Substitutions in a nanobody against a bacterial spore germination domain

The target was a bacterial protein containing a spore germination immunoglobulin-like domain, and the binder was a 125-residue nanobody.

Target sequence: MKLTVLSLGFVLLSGWLTNPHIASSSIPVEPSPAQQSVLVDGLPVPIPEYSNELFQNVTVQKIGEDKYAVQGKARVFEGVIDYVVEDGHNELAKGTAKADKAAPGWGEFHFLLQVKKAEPNSTLILVLFEESGKDDGQRLAELPIALPER

Starting nanobody: QVQLQESGGGTVQPGGSLKLSCSAAPESKFRLRVRGWFRQAPGQEREFVAGISFRGGTTYYADSVKGRFTISRDNAMNAVYLQMNSVKAEDTAVYYCAAMYYGRDVYGAGDYDYWGQGTQVTVSS

Here is the predicted structure of the unmutated complex.
């Protein structure tokens, strides 16, 4: 059972003008092959990596029942990375992480995330972004990442 | 929209002190990323002097003013100040208040979205 939600944020087919926003949910970005790997049956298998204009080499590993490790590089104002965790229509978590360098440089970051599903059959989406200076905290360069199930 | 107004400029002797103020219109918010000061002497490019971020409270200074100038903010007054101590003849310039909304480079004038009209500071014996 998989719901496809056309929403704000990333749209795989750029140039969609018919449905600019439906809900606050995000569509996950397709990962690229990672430079890192884990052993499966004694063979290295690449860990998925996520990137966009402000975030590079982002990986997420499930490290416990409701715990995840998140790391990568960011080119953000004052090194502050904003994030939320969403399950479609609900914001389940929010916070910040700090990169070791600020824009215009690329800084490395690592943080731990603990979040529990509100609905057992939901998919959790981690969205990394840079908060703008606008009153509503407009999200810049959103990077939506489906949290690994295992 | 942000409206910026500088005040406090004037003539000061070398080694003296002067305090500049930058206020925003009452409708403005302190959610802007940076409020900063730039200066421009005749025939020169506008150069960064100091800045303060509102989210983190981080202060930034040009090397030429470190240890002599102090930037601060007063959120209740919706204002940012530049305390200029031990001033030098080279500090003579028009001083501009500026605000950053979307930019990322605190030191780059091109990253600032709003500018005041400027206030003259003259360091003269």
């Amino acid at each position: 059972m998989k719901l496809t939600v056309l929403s704000l944020g990333f749209v795989l087919l750029s140039g969609w003008l018919t449905n600019p926003h439906i809900a606050s949910s995000s569509i996950p970005v397709e990962p690229s092959p990672a430079q890192q790997s884990v052993l499966v049956d004694g063979l290295p298998v690449p860990i998925p990596e996520y990137s966009n204009e402000l975030f590079q080499n982002v990986t997420v590993q499930k490290i416990g029942e409701d715990k995840y490790a998140v790391q990568g590089k960011a080119r953000v104002f004052e090194g502050v990375i904003d994030y939320v965790v969403e399950d479609g229509h609900n914001e389940l978590a929010k916070g910040t992480a700090k990169a070791d360098k600020a824009a215009p440089g690329w800084g490395e970051f690592h943080f731990l995330l603990q979040v529990k599903k509100a609905e057992p059959n939901s998919t959790l989406i981690l969205v990394l972004f840079e908060e703008s200076g606008k009153d509503d905290g407009q999200r810049l360069a959103e990077l939506p990442i489906a949290l690994p199930e295992r | 929209q942000v409206q910026l107004q500088e005040s406090g400029g004037g003539t000061v002797q070398p080694g003296g002190s002067l305090k500049l103020s930058c206020s925003a219109a009452p409708e403005s918010k302190f959610r802007l990323r940076v409020r900063g000061w730039f200066r421009q002497a005749p025939g020169q490019e506008r150069e960064f002097v100091a800045g303060i971020s509102f989210r983190g409270g981080t202060t930034y200074y040009a090397d030429s003013v470190k240890g002599r100038f102090t930037i601060s903010r007063d959120n209740a007054m919706n204002a940012v100040y530049l305390q200029m101590n031990s001033v030098k003849a080279e500090d003579t310039a028009v001083y501009y208040c500026a605000a950053m909304y979307y930019g990322r480079d605190v030191y780059g004038a091109g990253d600032y979205d709003y500018w005041g009209q400027g206030t003259q500071v003259t360091v003269s014996s």

Residues are numbered sequentially along each chain, not by an antibody scheme. All structures and changes in binding were computed, not measured.

The starting design engaged the target with all three complementarity-determining regions (CDRs). In CDR1, Arg31 and Arg33 paired with the target's Glu131 and Glu130, while Arg33 and Val34 lay against its Phe77. In CDR2, Ser53 and Tyr60 hydrogen-bonded to the target's Glu78, and Arg55 reached its Asp82 and Glu131. In CDR3, Tyr101 and Tyr102 rested along the target loop from Ser132 to Lys134, and Arg104 paired with Glu130. Each mutant was made from the baseline, the best design up to that point, and compared with it. Substitutions always refer to the nanobody.

1. Phe30Ser + Tyr101Leu replaced two aromatic residues. Phe30, in CDR1, had no stable contact, whereas Tyr101 lay against the target's Gly133 and Lys134 and shared a backbone hydrogen bond with Gly133. Computed binding stayed about level, and the baseline was retained. Leu101 lost those contacts, Ser30 grazed the same loop, and the nanobody's Ser53 settled against the target's Phe77. Small gains may have offset the loss.

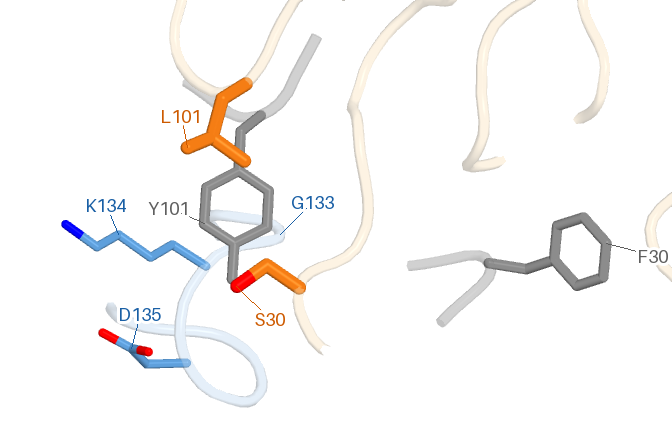
Tyr101Leu and Phe30Ser beside target Gly133, Lys134 and Asp135, with old side chains gray, new ones orange and target residues blue. Only one of the repeated predictions is pictured each time, with dashes for its possible hydrogen bonds; only those that persist from model to model count as bonds in the text.

2. Arg31Lys altered the CDR1 residue that formed a salt bridge with the target's Glu131. Computed binding hardly moved, so Arg31 stayed. Lys31 gave up the bridge but made a backbone hydrogen bond with Gly133, and the nanobody's Ser53 and Val106 came against Phe77. This particular salt bridge seemed replaceable.

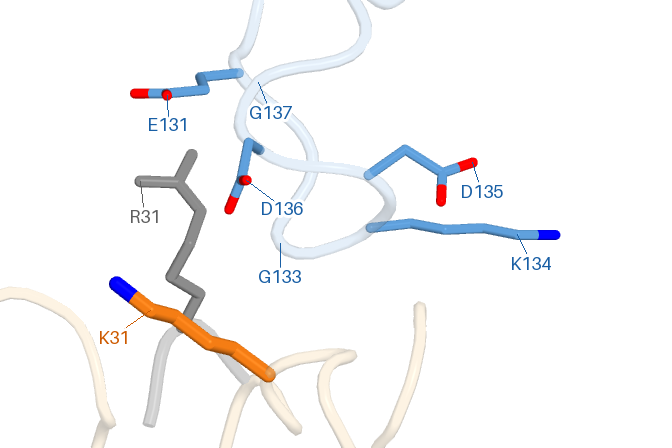
Arg31Lys with target Glu131 and Gly133 to Gly137.

3. Arg33His + Arg55Phe + Met100Lys changed all three CDRs. Arg33 had touched the target's Phe77, Glu130 and Glu131 backbone, Arg55 had paired with Asp82 and Glu131, and Met100 had only brushed Phe77. Computed binding went down, and the mutant was discarded. No reliable binding position emerged. Removing two arginines from an acidic surface was a plausible cause, although the three effects could not be separated.

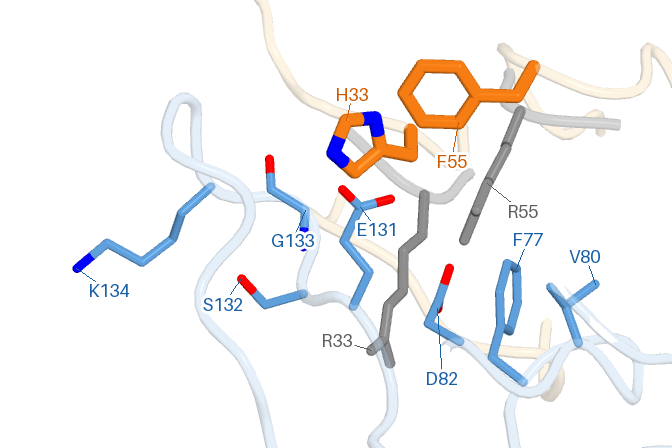
Arg55Phe and Arg33His, overlaid on the baseline pose, near target Phe77, Asp82 and Glu131.

4. Arg31Lys + Ser53Thr combined the lysine substitution, opposite the target's Glu131, with a change to the CDR2 serine that hydrogen-bonded to Glu78. Computed binding fell, leaving the baseline in place. The complex could not be modelled with confidence. Since Lys31 alone had been tolerated, suspicion fell on Thr53 or the combination: threonine keeps the hydroxyl, but its extra methyl group may have crowded the site.

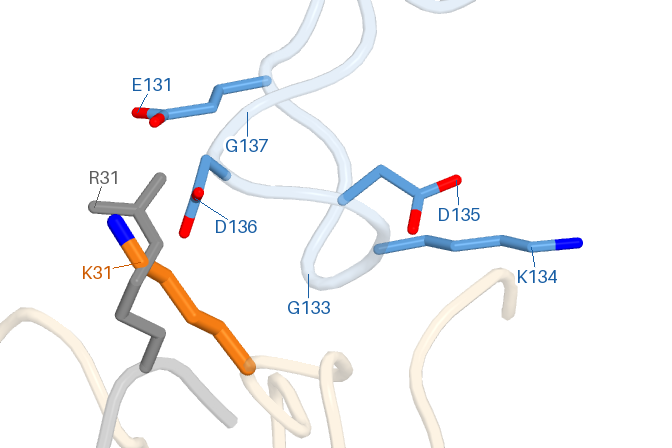
Arg31Lys near target Glu131, Gly133 and Asp135.

5. Arg55Leu + Tyr60Phe removed two polar groups from CDR2: the charge that met the target's Asp82 and Glu131, and the hydroxyl available to bond with Glu78. Computed binding went down, and neither was kept. The mutant's placement was uncertain. Leucine cannot pair with a carboxylate, which probably mattered, though Phe60 may have contributed.

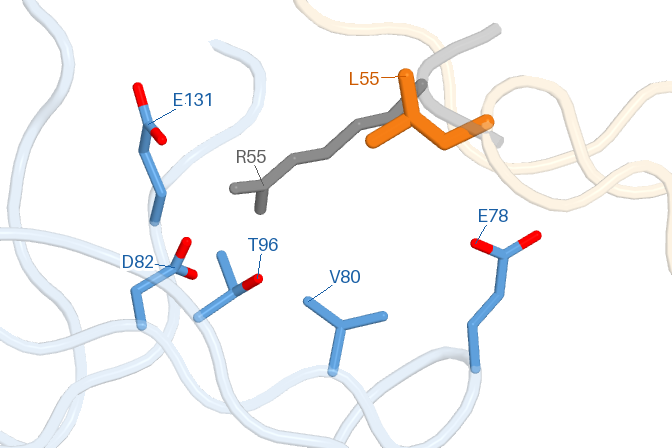
Arg55Leu with target Val80, Asp82 and Glu131.

6. Phe30Ser was next made alone, at a CDR1 position with no persistent target contact. Computed binding declined, so Phe30 remained. No dependable pose was found. The contacts explained neither this loss nor its absence in mutant 1, where Leu101 accompanied the same substitution.

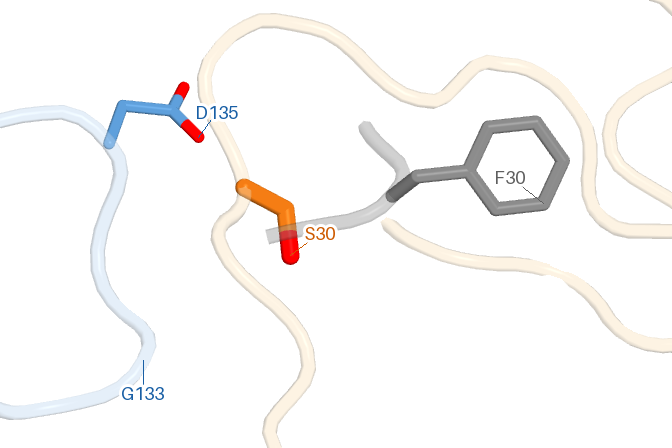
Phe30Ser, overlaid on the baseline pose, near target Gly133 and Asp135.

7. Arg33Gly removed the side chain that lay on the target's Phe77, paired with Glu130 and hydrogen-bonded to the Glu131 backbone. Computed binding went down, and the baseline held. The model gave no convincing arrangement of the two proteins. Glycine probably left a gap at the interface and may also have made CDR1 more flexible.

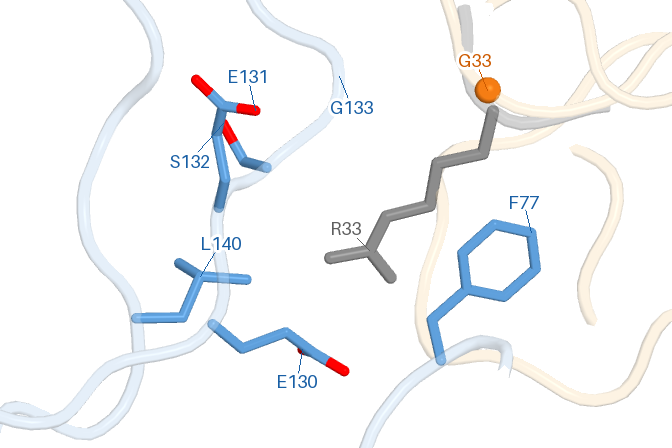
Arg33Gly, overlaid on the baseline pose, with target Phe77, Glu130 and Glu131.

8. Arg33Met + Gly56Leu changed that same arginine, with its contacts to Phe77, Glu130 and Glu131, together with a CDR2 glycine that scarcely reached the target's Glu78. Computed binding went up, and this mutant became the baseline. Met33 lay against Glu131 and Gly133, and Leu56 against Glu78 and Val80. Elsewhere in the nanobody, Thr58 gained a hydrogen bond to Glu78, and Ser53 and Val106 met Phe77, while Arg104 lost its packing against the target's Leu54, Ala103 and Glu130. Methionine may have preserved useful length while leucine covered nonpolar surface beyond glycine's reach, but neither was tested alone. A charge at position 33 was evidently not essential in this combination.

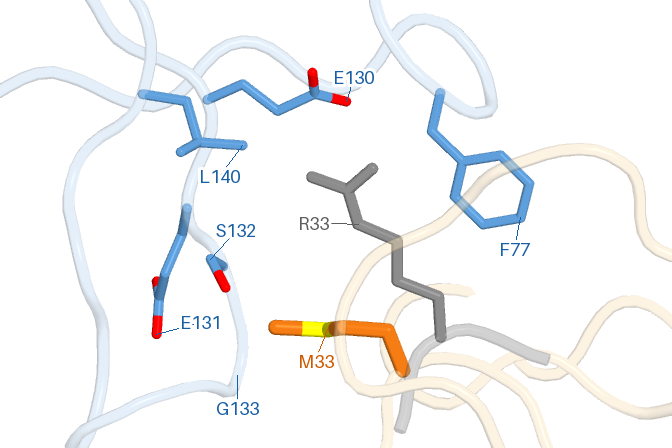
Arg33Met with target Phe77 and Glu130 to Gly133.

9. Thr58Asn altered the CDR2 residue that had just acquired a hydrogen bond to the target's Glu78. Computed binding rose, and Asn58 was carried forward. It kept the hydrogen bond and also packed against the glutamate. The longer amide side chain probably fitted Glu78 more closely in this pose.

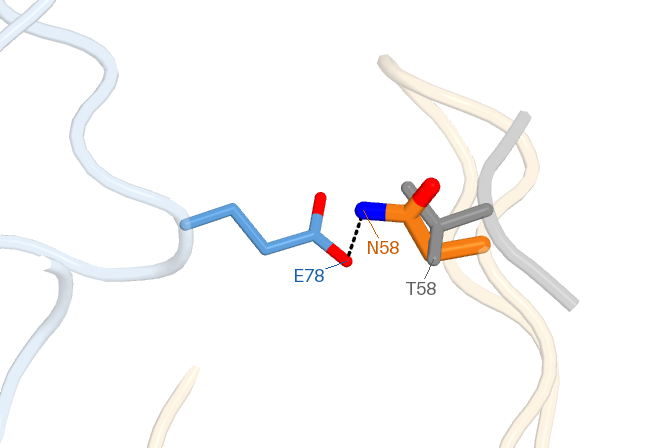
Thr58Asn beside target Glu78.

10. Arg31Asn + Met33Thr + Leu56Arg changed three packing residues. In the current baseline, Arg31 lay on the target's Gly133, Met33 on Glu131 and Ser132, and Leu56 on Glu78 and Val80. Computed binding went down sharply, and all three were dropped. No trustworthy pose remained. Shorter CDR1 side chains may have fallen short of the target loop, and a charged group may have suited Val80 poorly.

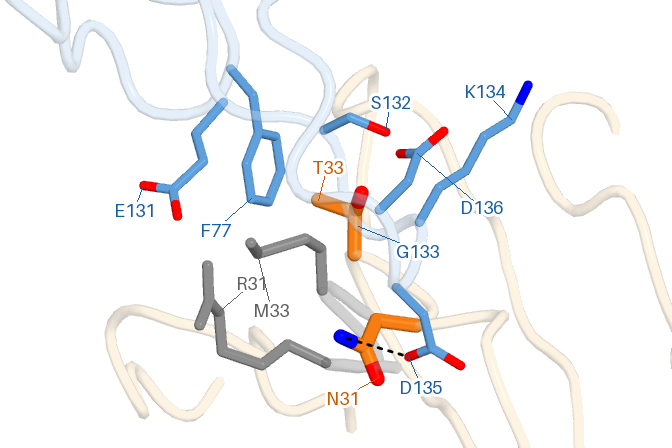
Arg31Asn and Met33Thr near target Phe77 and Glu131 to Asp136.

11. Leu56Phe + Tyr101Lys + Arg104Leu involved the leucine covering the target's Glu78 and Val80, the tyrosine lying on Lys134 and backbone-bonded to Gly133, and a CDR3 arginine that now only skimmed Phe77. The result was a large drop in computed binding, so the baseline stood. The nanobody could not be placed reliably. Lys101 might have been repelled by Lys134, or Phe56 might have been too bulky, but no single cause was isolated.

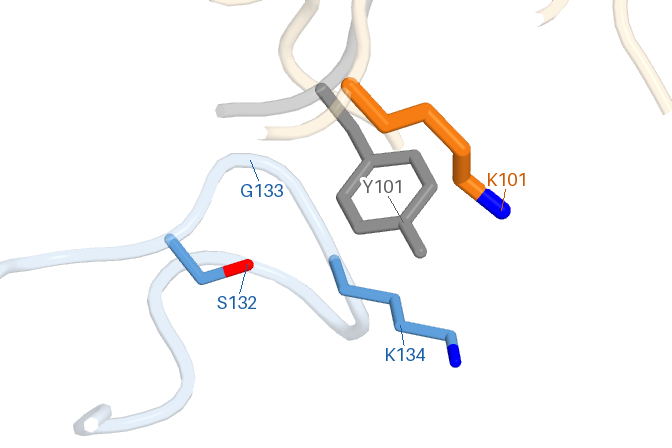
Tyr101Lys beside target Ser132, Gly133 and Lys134.

12. Lys29Arg + Gly103Met + Arg104Pro affected residues with little direct contact. Lys29, in CDR1, had no steady partner, Gly103 brushed the target's Phe77 and Glu130, and Arg104 brushed Phe77. Computed binding fell steeply, and the mutant was set aside. The pose shifted, with Arg29 and Met103 making only glancing contacts and Pro104 none that lasted. Met33 left Glu131, Tyr102 exchanged Ser132 for Glu130, and Tyr101 gained packing on Gly133. Losing a flexible glycine while adding a rigid proline may have reshaped CDR3.

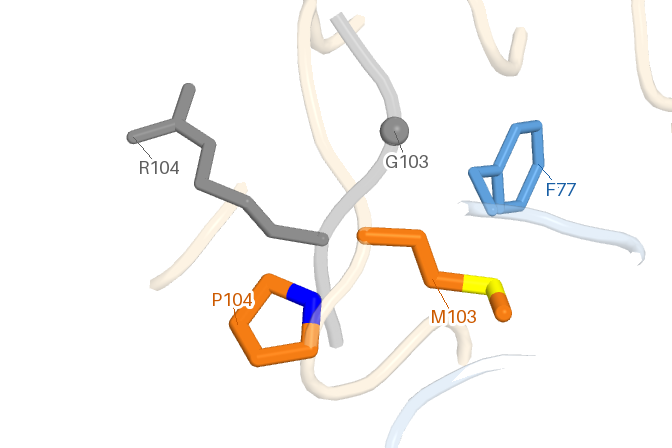
Gly103Met and Arg104Pro near target Phe77.

13. Lys29Ala + Ser53Asp + Tyr101Phe changed the unengaged lysine, the serine touching the target's Phe77 and Glu78, and the tyrosine against Gly133 and Lys134. Computed binding went far down, and none was adopted. No well-defined complex was predicted. Repulsion between Asp53 and Glu78 was the likeliest chemical reason, though the other substitutions could have shared the cost.

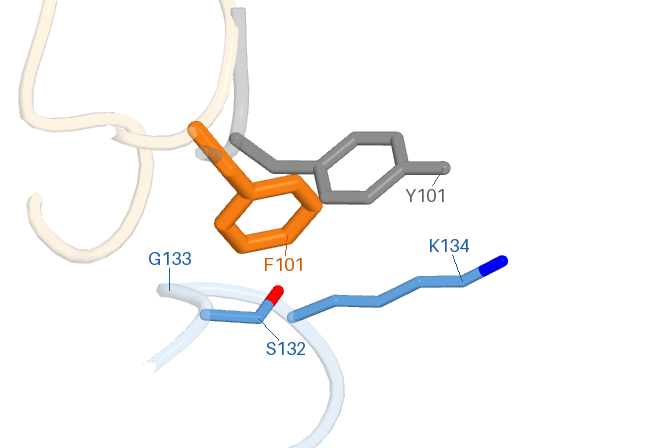
Tyr101Phe, overlaid on the baseline pose, with target Ser132, Gly133 and Lys134.

14. Val106Leu lengthened a CDR3 side chain that rested on the target's Phe77. Computed binding decreased, so valine stayed. The nanobody shifted, Leu106 made only marginal contact with the ring, and Asn58 lost its packing against Glu78. Both side chains are hydrophobic, so the difference probably lay in valine's more compact shape.

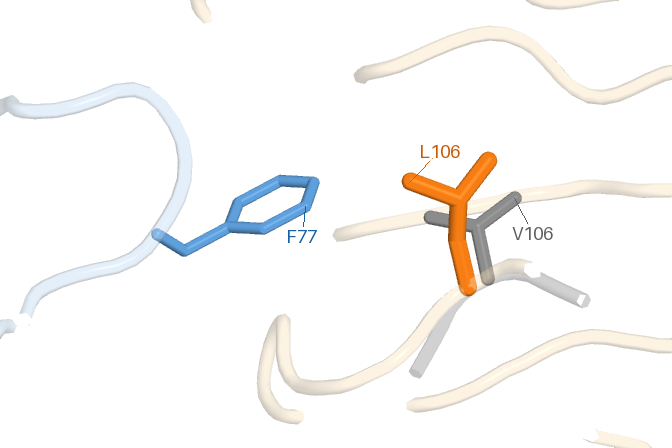
Val106Leu beside target Phe77.

15. Arg55Tyr replaced only the arginine that paired with the target's Asp82 and Glu131. Computed binding went down by a wide margin, and Arg55 was retained. A credible pose was again lacking. Tyrosine can donate a hydrogen bond but offers no positive charge. Together with mutants 3 and 5, this suggested that the acidic patch needed a charged partner here.

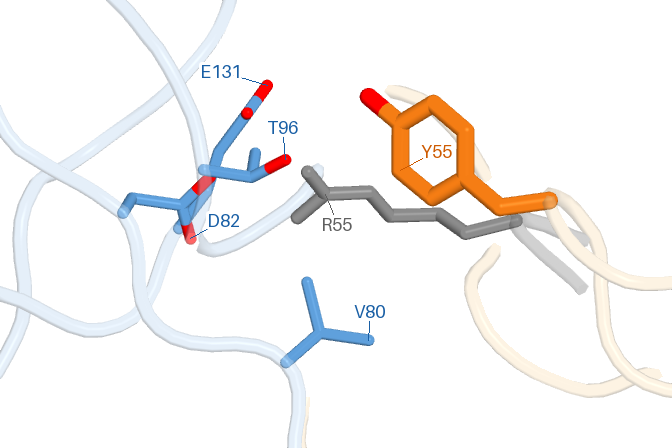
Arg55Tyr, overlaid on the baseline pose, with target Val80, Asp82, Thr96 and Glu131.

16. Phe30Ile + Asn58Thr + Tyr60Trp changed a phenylalanine that grazed the target's Gly133 and two residues hydrogen-bonded to Glu78, of which Asn58 also packed against it. Computed binding went up, making this mutant the baseline. In a shifted pose, Ile30 lay against Lys134, Thr58 kept the bond to Glu78, and Trp60 traded its bond for packing on Phe77. The backbone of the nanobody's Lys29 gained hydrogen bonds to those of Asp135 and Asp136. Meanwhile Met33 and Arg55 lost their contacts with Glu131, and Ser53 left Phe77. The new nonpolar packing and backbone bonds together probably outweighed these losses.

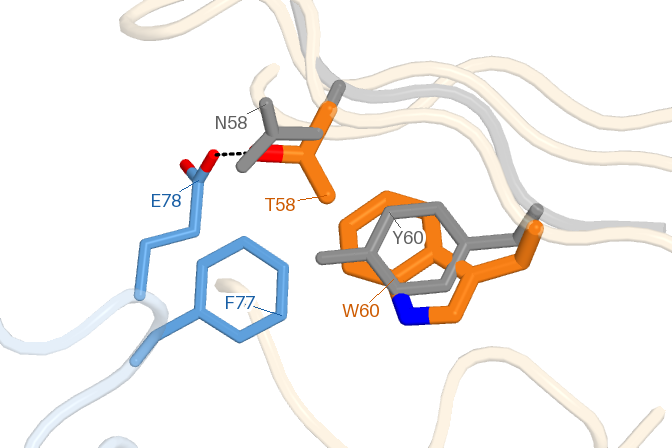
Tyr60Trp and Asn58Thr with target Phe77 and Glu78.

17. Thr58Asn was repeated in this background, where threonine hydrogen-bonded to the target's Glu78. Computed binding was essentially unchanged, and Thr58 remained. Asn58 made the same bond without the extra packing seen in mutant 9, and Ile30 lost contact with Lys134. The earlier advantage of asparagine apparently depended on the surrounding pose.

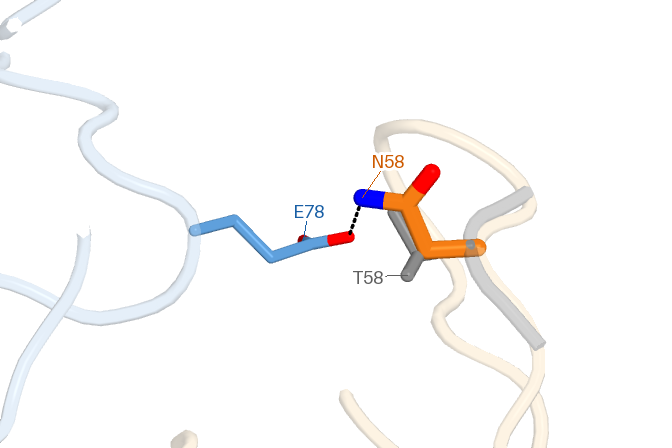
Thr58Asn next to target Glu78.

The best design was mutant 16, which differed from the start by Phe30Ile + Arg33Met + Gly56Leu + Tyr60Trp. Its computed binding was far better than the starting design's, and its interface was predicted with confidence.

Final nanobody: QVQLQESGGGTVQPGGSLKLSCSAAPESKIRLMVRGWFRQAPGQEREFVAGISFRLGTTWYADSVKGRFTISRDNAMNAVYLQMNSVKAEDTAVYYCAAMYYGRDVYGAGDYDYWGQGTQVTVSS

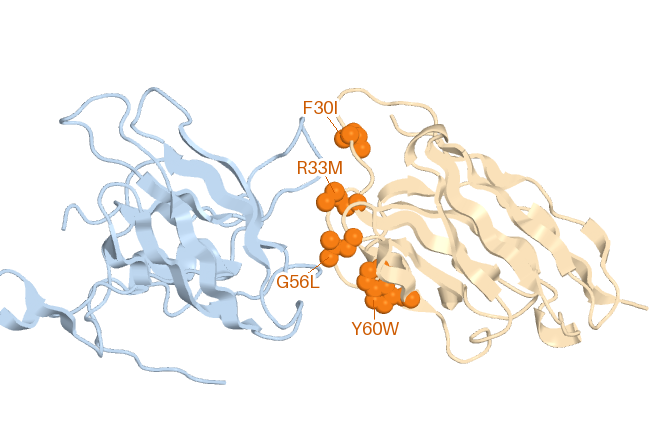
The final complex, with the target pale blue, the nanobody pale orange and the side chains that differ from the start as orange spheres.

The predictions favored a binder that combined one key charge with close packing. The clearest preference was for Arg55 opposite the target's strand residue Asp82. The target's Phe77 was best served by nonpolar neighbors, namely Val34, Trp60 and a compact Val106. Its Glu78 took hydrogen bonds from small, neutral side chains, Ser53 and either threonine or asparagine at 58, while Leu56 covered Glu78 and Val80.

Along the target loop from Glu131 to Asp136, the favored design made backbone hydrogen bonds through Lys29, Arg31 and Tyr101 and a salt bridge from Arg31 to Glu131. Ile30, Met33, Tyr101 and Tyr102 supplied the packing, with Tyr102 also reaching the target's Leu140.

The predictions argued against removing the charge at 55, deleting the side chain at 33 or lengthening Val106 to leucine. On the weaker evidence of combined substitutions, they also disfavored an acid or a branched side chain at 53, charged residues at 56 and 101, and stiffening CDR3 at positions 103 and 104.